# Tuning a nanobody against a tetratricopeptide repeat protein

The target is a tetratricopeptide repeat protein from Glaesserella parasuis, possibly a single domain of it: QDYHQAVKWYQKAAEQGRAEAQYNLGLMYDNGQGVNQDYHQAAKWYQKAAEQGHAKAQVNLGVMYDKGQGVNQDYHQAVKWYQKAAEQG

The starting binder is a 117-residue nanobody (VHH): QVQLVESGGGLVQSGDSLRLSCTASGRISDAVFLGWYRQAPGKRRELVADILSRGYTNYADSVKGRFTISRDNTKDTVYLQMNSLKPEDTAVYYCNAIDSNNIAAYWGKGTQVTVSS

The two are predicted to dock like this:
């Protein structure tokens, strides 16, 4: 399995603003797949997807604020993103 | 697949108390967000209260000081204690959970609360 090639593909699409790619790139940084694990980069890409209404990115960004991973811990931000995700379902 | 079932709704008078329960068919201890929402006829569903896995709670301004959310992980249940009820609290109350493992939001079918003056 070629995670390095997958990262290159997602990077290109994410930079073009595709929310699903931004979410998947966030996951790759979150899990260290094809790139070294980097919560700051994960939060950055989740944020971009979450701002476009991507529900799974909103949940994961909420978790990052909840735990202080890649961002300063902030329960108000966590609640904000969890609420946005919940209200989409 | 988690299912949420609300109970404890009913008809009460202004000033009364009521306790809602929401029981999950699966484990609620893994939920990152547990919330109570309500919807009055002709209005949008609005957040009432929520509790995060680490215990942080949040309340809508309209219910602060009157409502308390709590959870009992051993019973897979979240509660909403509603004190000093007002006619404006009349709504269908819905339980909501977000499960980080499946990255999924789950909703109950709701329980009616009616507060007469």
């Amino acid at each position: 399995q070629d995670y390095h090639q997958a990262v290159k593909w997602y990077q290109k699409a994410a930079e073009q603003g595709r929310a699903e790619a931004q979410y998947n790139l966030g996951l790759m940084y979150d899990n260290g797949q094809g790139v070294n694990q980097d919560y700051h980069q994960a939060a950055k890409w989740y944020q971009k997807a979450a701002e476009q209404g991507h529900a799974k990115a909103q949940v994961n960004l909420g978790v990052m604020y909840d735990k202080g991973q890649g961002v300063n811990q902030d329960y108000h931000q966590a609640v904000k993103w969890y609420q946005k995700a919940a209200e989409q379902g | 697949q988690v299912q949420l079932v609300e109970s404890g709704g009913g008809l009460v008078q202004s000033g009364d108390s009521l306790r809602l329960s929401c029981t999950a068919s699966g484990r609620i201890s893994d939920a990152v967000f547990l919330g109570w929402y309500r919807q009055a006829p002709g209005k949008r569903r609005e957040l009432v209260a929520d509790i995060l896995s680490r215990g942080y709670t949040n309340y809508a301004d309209s219910v602060k000081g009157r409502f308390t959310i709590s959870r009992d992980n051993t019973k897979d249940t979240v509660y909403l204690q509603m004190n000093s009820l007002k006619p404006e609290d009349t709504a269908v109350y819905y339980c909501n959970a977000i499960d980080s493992n499946n990255i999924a939001a789950y909703w109950g079918k709701g329980t009616q609360v009616t507060v007469s003056s």

Residues are numbered sequentially along each chain, without an antibody numbering scheme. The site is mostly helical, spanning target Lys56 to Asp66 and Tyr75 to Ala86, with Gly89 in the following loop. It mixes nonpolar side chains, such as Val59, Val79 and the ring of Tyr82, with polar ones such as Gln83.

All structures here are computer models, and every binding outcome is a prediction from them, not a measurement. Each round makes one swap in the template, meaning the best design so far.

## Round 1: S53H

Ser53, in the binder's CDR2, only grazes target Asp66. For the S53H variant, predicted binding is about unchanged, so the template stays.

His53 makes no lasting contact with the target, which suggests that its ring adds little at this edge of the site.

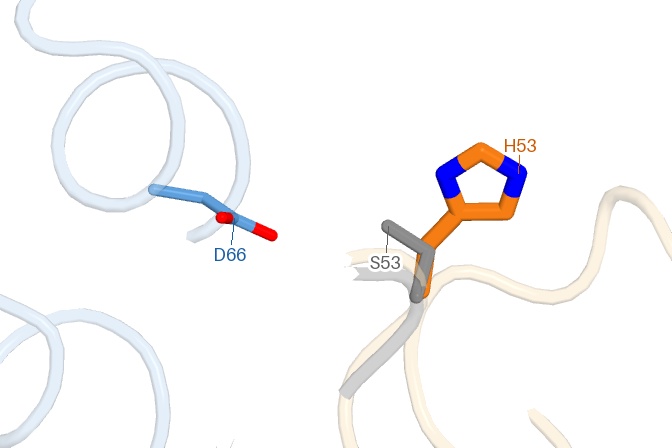
S53H near target Asp66, with the old side chain in gray, the new one in orange and target residues in blue. Throughout, dashed lines are the polar contacts of just the one model drawn; the description keeps to bonds found in a majority of the models.

## Round 2: I103A

Ile103, in CDR3, rests against target Lys56 and Val59. With I103A, the modelled complex seems more tightly bound, and this variant becomes the template.

Ala103 reaches the same residues with only a methyl group. The contacts do not explain the gain, but a small side chain may let the loop settle more easily against the helix.

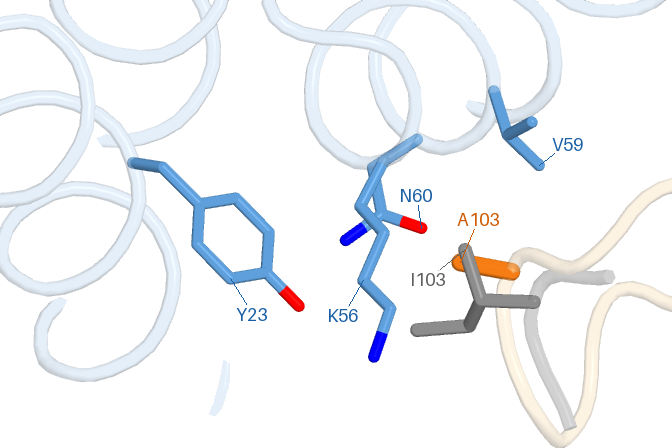
I103A with target Tyr23, Lys56, Val59 and Asn60.

## Round 3: L52Y

Leu52, in CDR2, lies against target Val79 and Tyr82. Introducing L52Y is predicted to lower binding sharply, and the swap is dropped.

Tyr52 keeps Val79 and hydrogen-bonds to target Gln83, but loses Tyr82. The binder gains polar links from Arg45 to the target's Gly89 backbone and from Arg54 to Asp66 and Tyr75. Meanwhile, its Val32 leaves Val63, its Tyr56 leaves Val79, and its Trp107 loses a hydrogen bond to the Ala86 backbone. The ring probably does not fit and shifts the binder, at a cost the new bonds cannot repay.

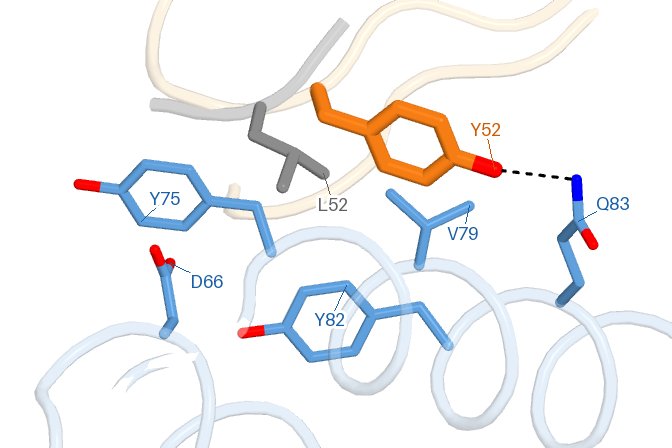
L52Y with target Asp66, Tyr75, Val79, Tyr82 and Gln83.

## Round 4: F33Y

Phe33, in CDR1, sits against target Tyr82 and Gln83. Predicted binding strength for the F33Y variant is higher than for the template, so it joins I103A.

Tyr33 has the same partners and shows no new hydrogen bond. Its hydroxyl may suit the polar surroundings of Gln83 while the ring preserves the packing, though the contacts alone cannot establish that.

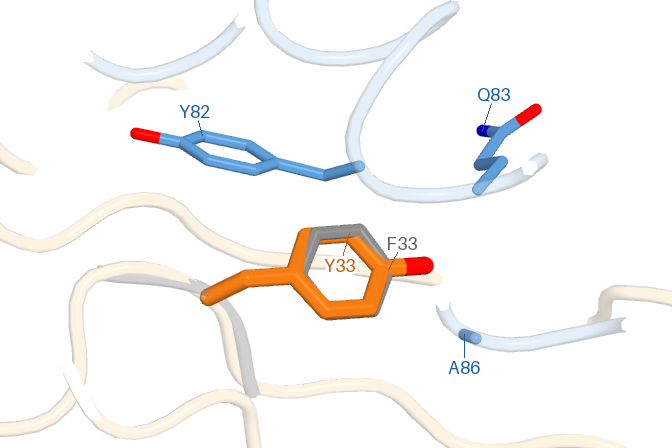
F33Y with target Tyr82, Gln83 and Ala86.

## Round 5: Y56W

Tyr56, in CDR2, covers target Tyr75 and Val79 and hydrogen-bonds to His76. For the Y56W variant, computed binding stays about the same, and tyrosine is retained.

Trp56 lies against all of these residues without the hydrogen bond, and binder Asn58 loses touch with Val79. There appears to be room for a larger ring, but no clear reward.

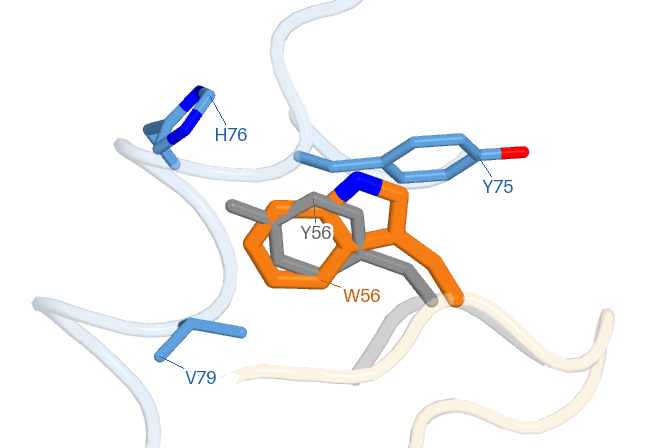
Y56W with target Tyr75, His76 and Val79.

## Round 6: R54H

Arg54, in CDR2, only brushes target Tyr75 in the current template. With R54H, the modelled complex seems just as tightly bound, so the swap is not kept.

His54 settles against Tyr75 and hydrogen-bonds to target Asp66. Such a bond may be worth little because both partners must give up bonds to water to form it.

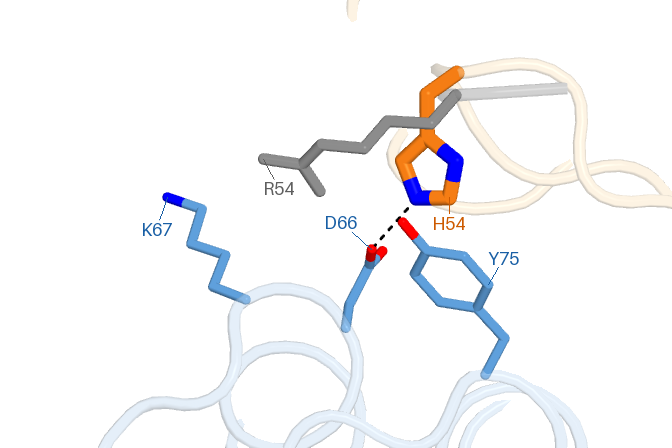
R54H with target Asp66, Lys67 and Tyr75.

## Round 7: N58S

Asn58, in CDR2, leans on target Val79. Introducing N58S is expected to leave binding intact, and the template stands.

The shorter serine just skims target Val79 and Gln83, and binder Val32 slips away from target Val63. Neither weakened contact seems essential.

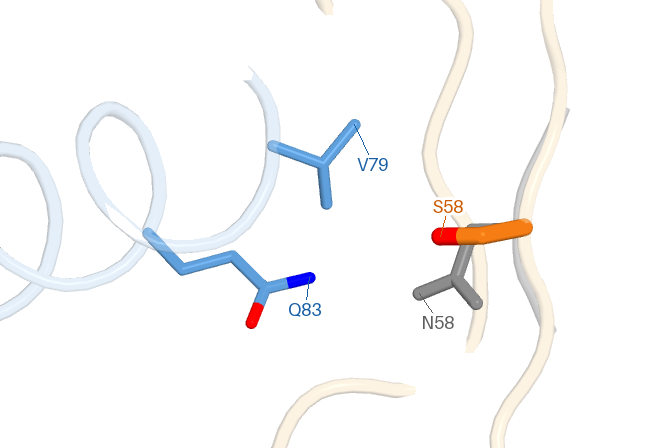
N58S with target Val79 and Gln83.

## Round 8: Y56F

This swap removes the hydroxyl from binder Tyr56, which contacts target Tyr75 and Val79 and hydrogen-bonds to His76. Predicted binding strength for Y56F is level with the template, which remains in place.

Phe56 touches the same residues but cannot make the hydrogen bond. Together with the tryptophan result, this suggests that the aromatic face matters more than the hydroxyl.

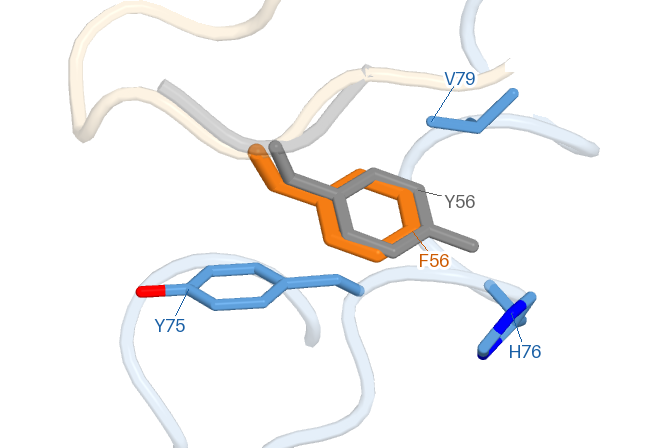
Y56F with target Tyr75, His76 and Val79.

## Round 9: V32S

Val32, in CDR1, nestles against target Val63 and Tyr82. For the V32S variant, binding is predicted to deteriorate, so valine stays.

Ser32 keeps only Tyr82. Losing Val63 is unlikely to be the whole reason, since that contact also vanishes in round 7 without penalty. More likely, a small polar side chain covers this nonpolar patch less well.

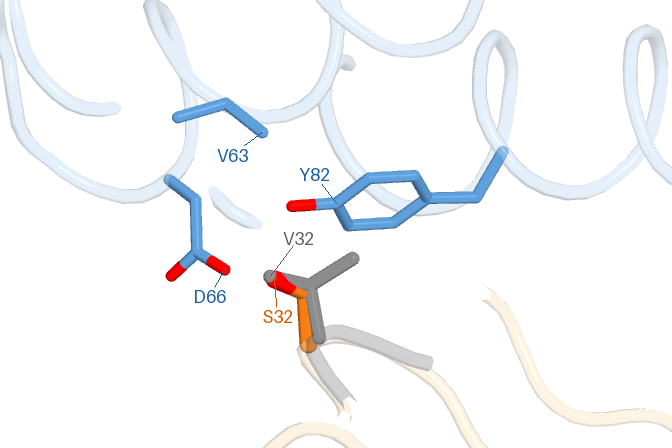
V32S with target Val63, Asp66 and Tyr82.

## Round 10: Y56R

Binder Tyr56, with its ring on target Tyr75 and Val79 and its bond to His76, now becomes arginine. With Y56R, the modelled complex seems more loosely bound, and the swap is discarded.

Arg56 holds on to Tyr75 alone, and binder Leu52 loses its own contact with that residue. A flexible, charged chain apparently cannot replace the broad surface that tyrosine, phenylalanine and tryptophan all lay over Val79.

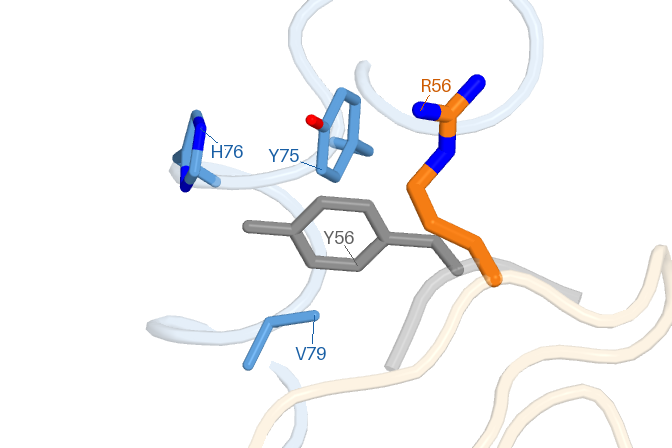
Y56R with target Tyr75, His76 and Val79.

## Round 11: R54K

Binder Arg54 makes only glancing contact with target Tyr75. Introducing R54K is predicted to leave binding much as it is, so arginine stays in the template.

Lys54 rests against Tyr75, while binder Asn58 comes away from target Val79. The two long, positively charged side chains seem interchangeable here.

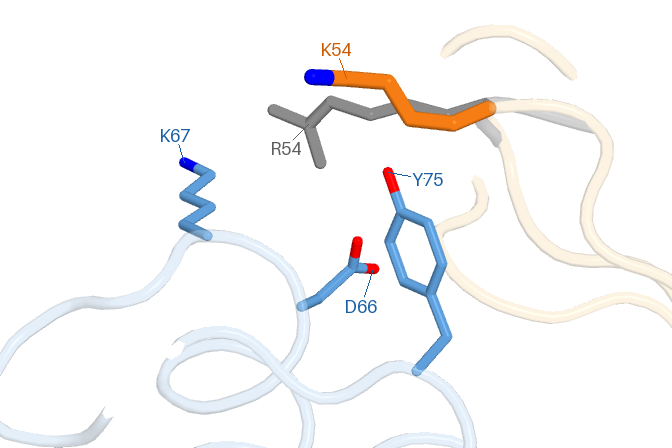
R54K with target Asp66, Lys67 and Tyr75.

## Round 12: N102Q

Asn102, in CDR3, is just within reach of target Lys56. Computed binding strength for the N102Q variant roughly matches the template, and the swap is set aside.

Gln102 is no better engaged with Lys56. Lengthening the side chain by one carbon probably leaves its amide mostly in water.

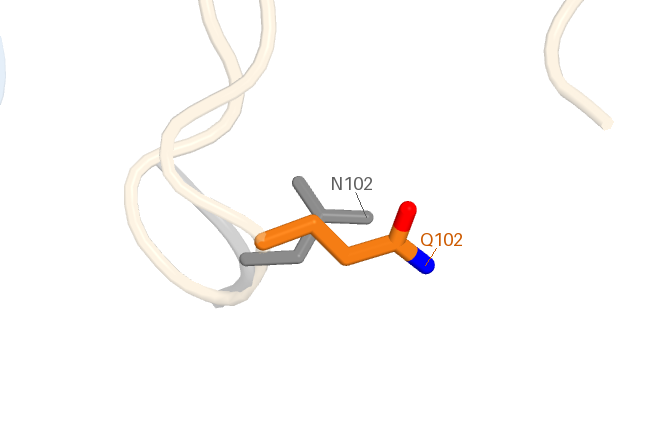
N102Q, with no target residue near enough to be drawn.

## Round 13: L52W

In the current template, binder Leu52 fits among target Tyr75, Val79 and Tyr82. For the L52W variant, predicted binding deteriorates severely, and leucine is retained.

The model finds no reliable arrangement for the complex, so no new contacts can be trusted. As with tyrosine, a bulky, rigid ring probably exceeds the space available.

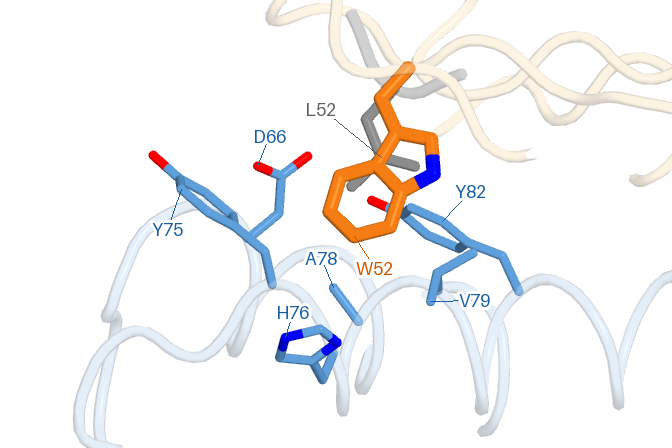
L52W with target Asp66, Tyr75, His76, Ala78, Val79 and Tyr82.

## Round 14: N102K

Binder Asn102, which lightly touches target Lys56, now becomes lysine. With N102K, the modelled complex seems about as tightly bound, and the template is unchanged.

Lys102 also makes only marginal contact. Like charges could repel, but these flexible side chains can presumably avoid each other in solvent.

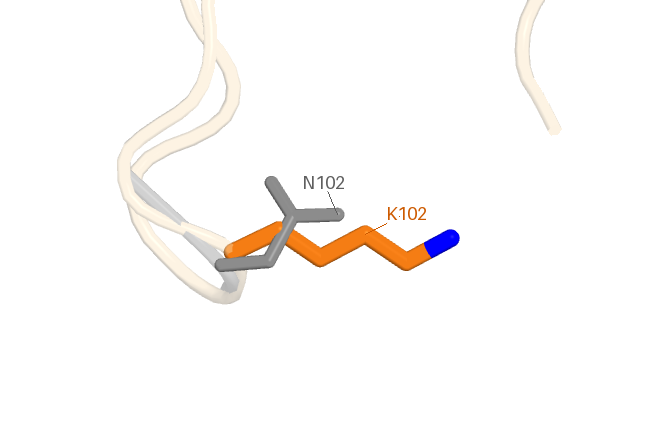
N102K, with no target residue close enough to be shown.

## Round 15: A103S

Binder Ala103 sits against target Lys56 and Val59. Introducing A103S is expected to leave binding intact, so alanine carries on.

Ser103 preserves those contacts and adds a hydrogen bond to target Asn60. Since serine matches alanine, and alanine outdoes isoleucine, small size looks more important here than polarity.

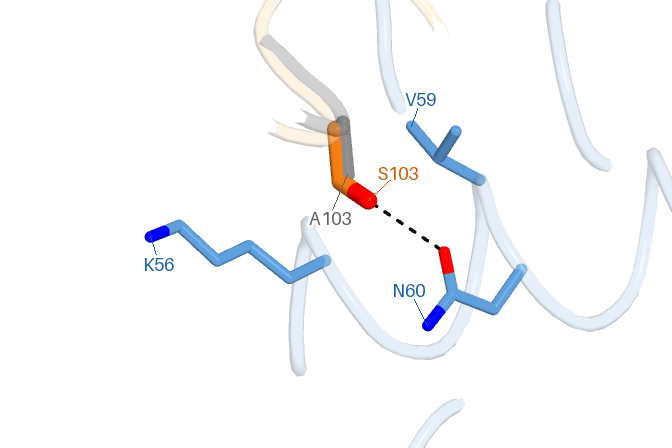
A103S with target Lys56, Val59 and Asn60.

## Round 16: I98K

Ile98, in CDR3, presses against target Val59 and Tyr82. Predicted binding strength for the I98K variant is far lower than for the template, and the swap is rejected.

Lys98 keeps those partners and extends to target Ala85 and Ala86. Binder Tyr37 also meets Ala86, but Trp107 loses its hydrogen bond to that residue's backbone. The likely problem is a charge placed among nonpolar groups with no acidic partner, which extra contacts do not offset.

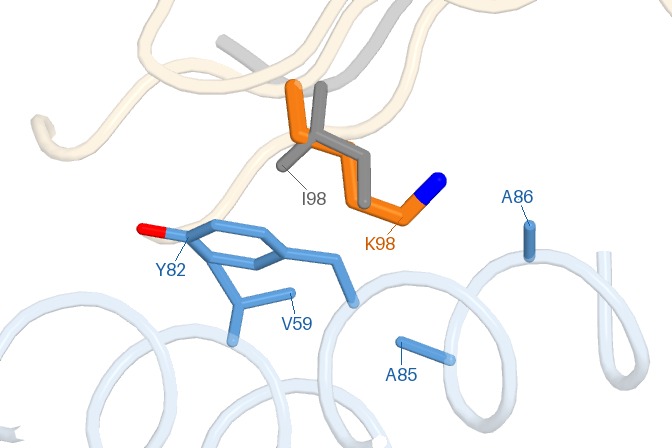
I98K with target Val59, Tyr82, Ala85 and Ala86.

## Round 17: L52Y

The swap from round 3 returns on a template that now includes Tyr33, with binder Leu52 touching target Tyr75, Val79 and Tyr82. For this L52Y variant, binding is predicted to fall steeply, so leucine stays.

Tyr52 retains only Val79. Binder Tyr33 and Tyr37 pick up target Ala86 and Glu87, respectively, and Arg54 bonds to the Asp66 backbone. However, binder Val32 leaves Val63, Asn58 leaves Val79, and Trp107 again loses its bond to Ala86. Such scattered changes suggest that the ring displaces the binder in this background too.

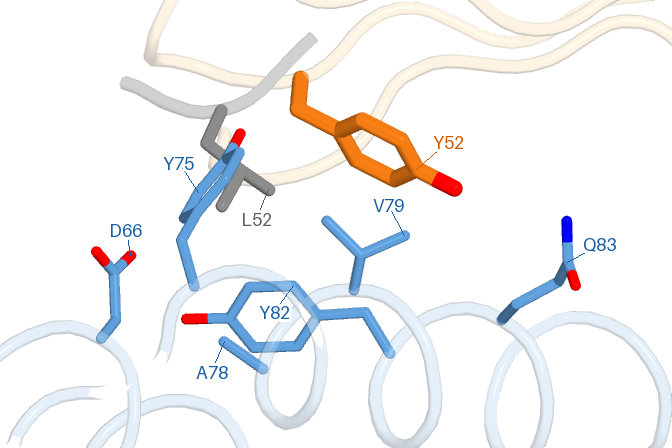
L52Y with target Asp66, Tyr75, Ala78, Val79, Tyr82 and Gln83.

## Round 18: R54S

Binder Arg54, still only brushing target Tyr75, is shortened to serine. With R54S, the modelled complex seems more tightly bound, and the variant becomes the template.

Ser54 sits against Tyr75, while binder Val32 loses target Val63. Histidine and lysine also reach Tyr75 without a gain, so that contact is not a sufficient explanation. Serine may help because it is smaller and has less flexibility to lose on binding.

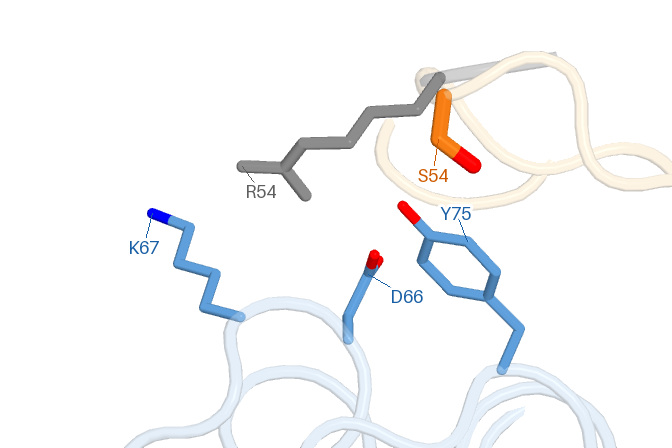
R54S with target Asp66, Lys67 and Tyr75.

## What this target wants from a binder

The best design combines F33Y + R54S + I103A: QVQLVESGGGLVQSGDSLRLSCTASGRISDAVYLGWYRQAPGKRRELVADILSSGYTNYADSVKGRFTISRDNTKDTVYLQMNSLKPEDTAVYYCNAIDSNNAAAYWGKGTQVTVSS

Its interface is modelled with confidence, and it is predicted to bind far better than the starting nanobody.

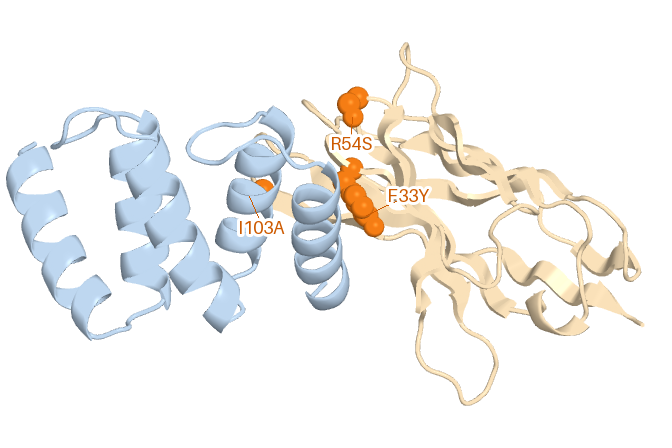
The whole final complex, with the target in pale blue, the binder in pale orange and the side chains that differ from the start as orange spheres.

The predictions favor well-fitted nonpolar cover over target Val59, Tyr75, Val79 and Tyr82. On the binder, that means leucine at 52, isoleucine at 98, valine at 32 and an aromatic ring at 56. Tyrosine is preferred to phenylalanine at 33, against target Tyr82 and Gln83. Binder Asp50 hydrogen-bonds to Gln83 and Trp107 to the backbone of Ala86 and Gly89, though neither position is tested by a swap.

Around this core, the models favor small side chains: serine at binder position 54 and alanine or serine at 103. Positions 53, 58 and 102 tolerate the swaps tried without benefiting.

The predictions argue against large rings at 52, positive charges at 56 or 98, and serine at 32. They also give little reason to chase extra hydrogen bonds, since side chains that suit the size and nonpolar character of the core appear to matter more.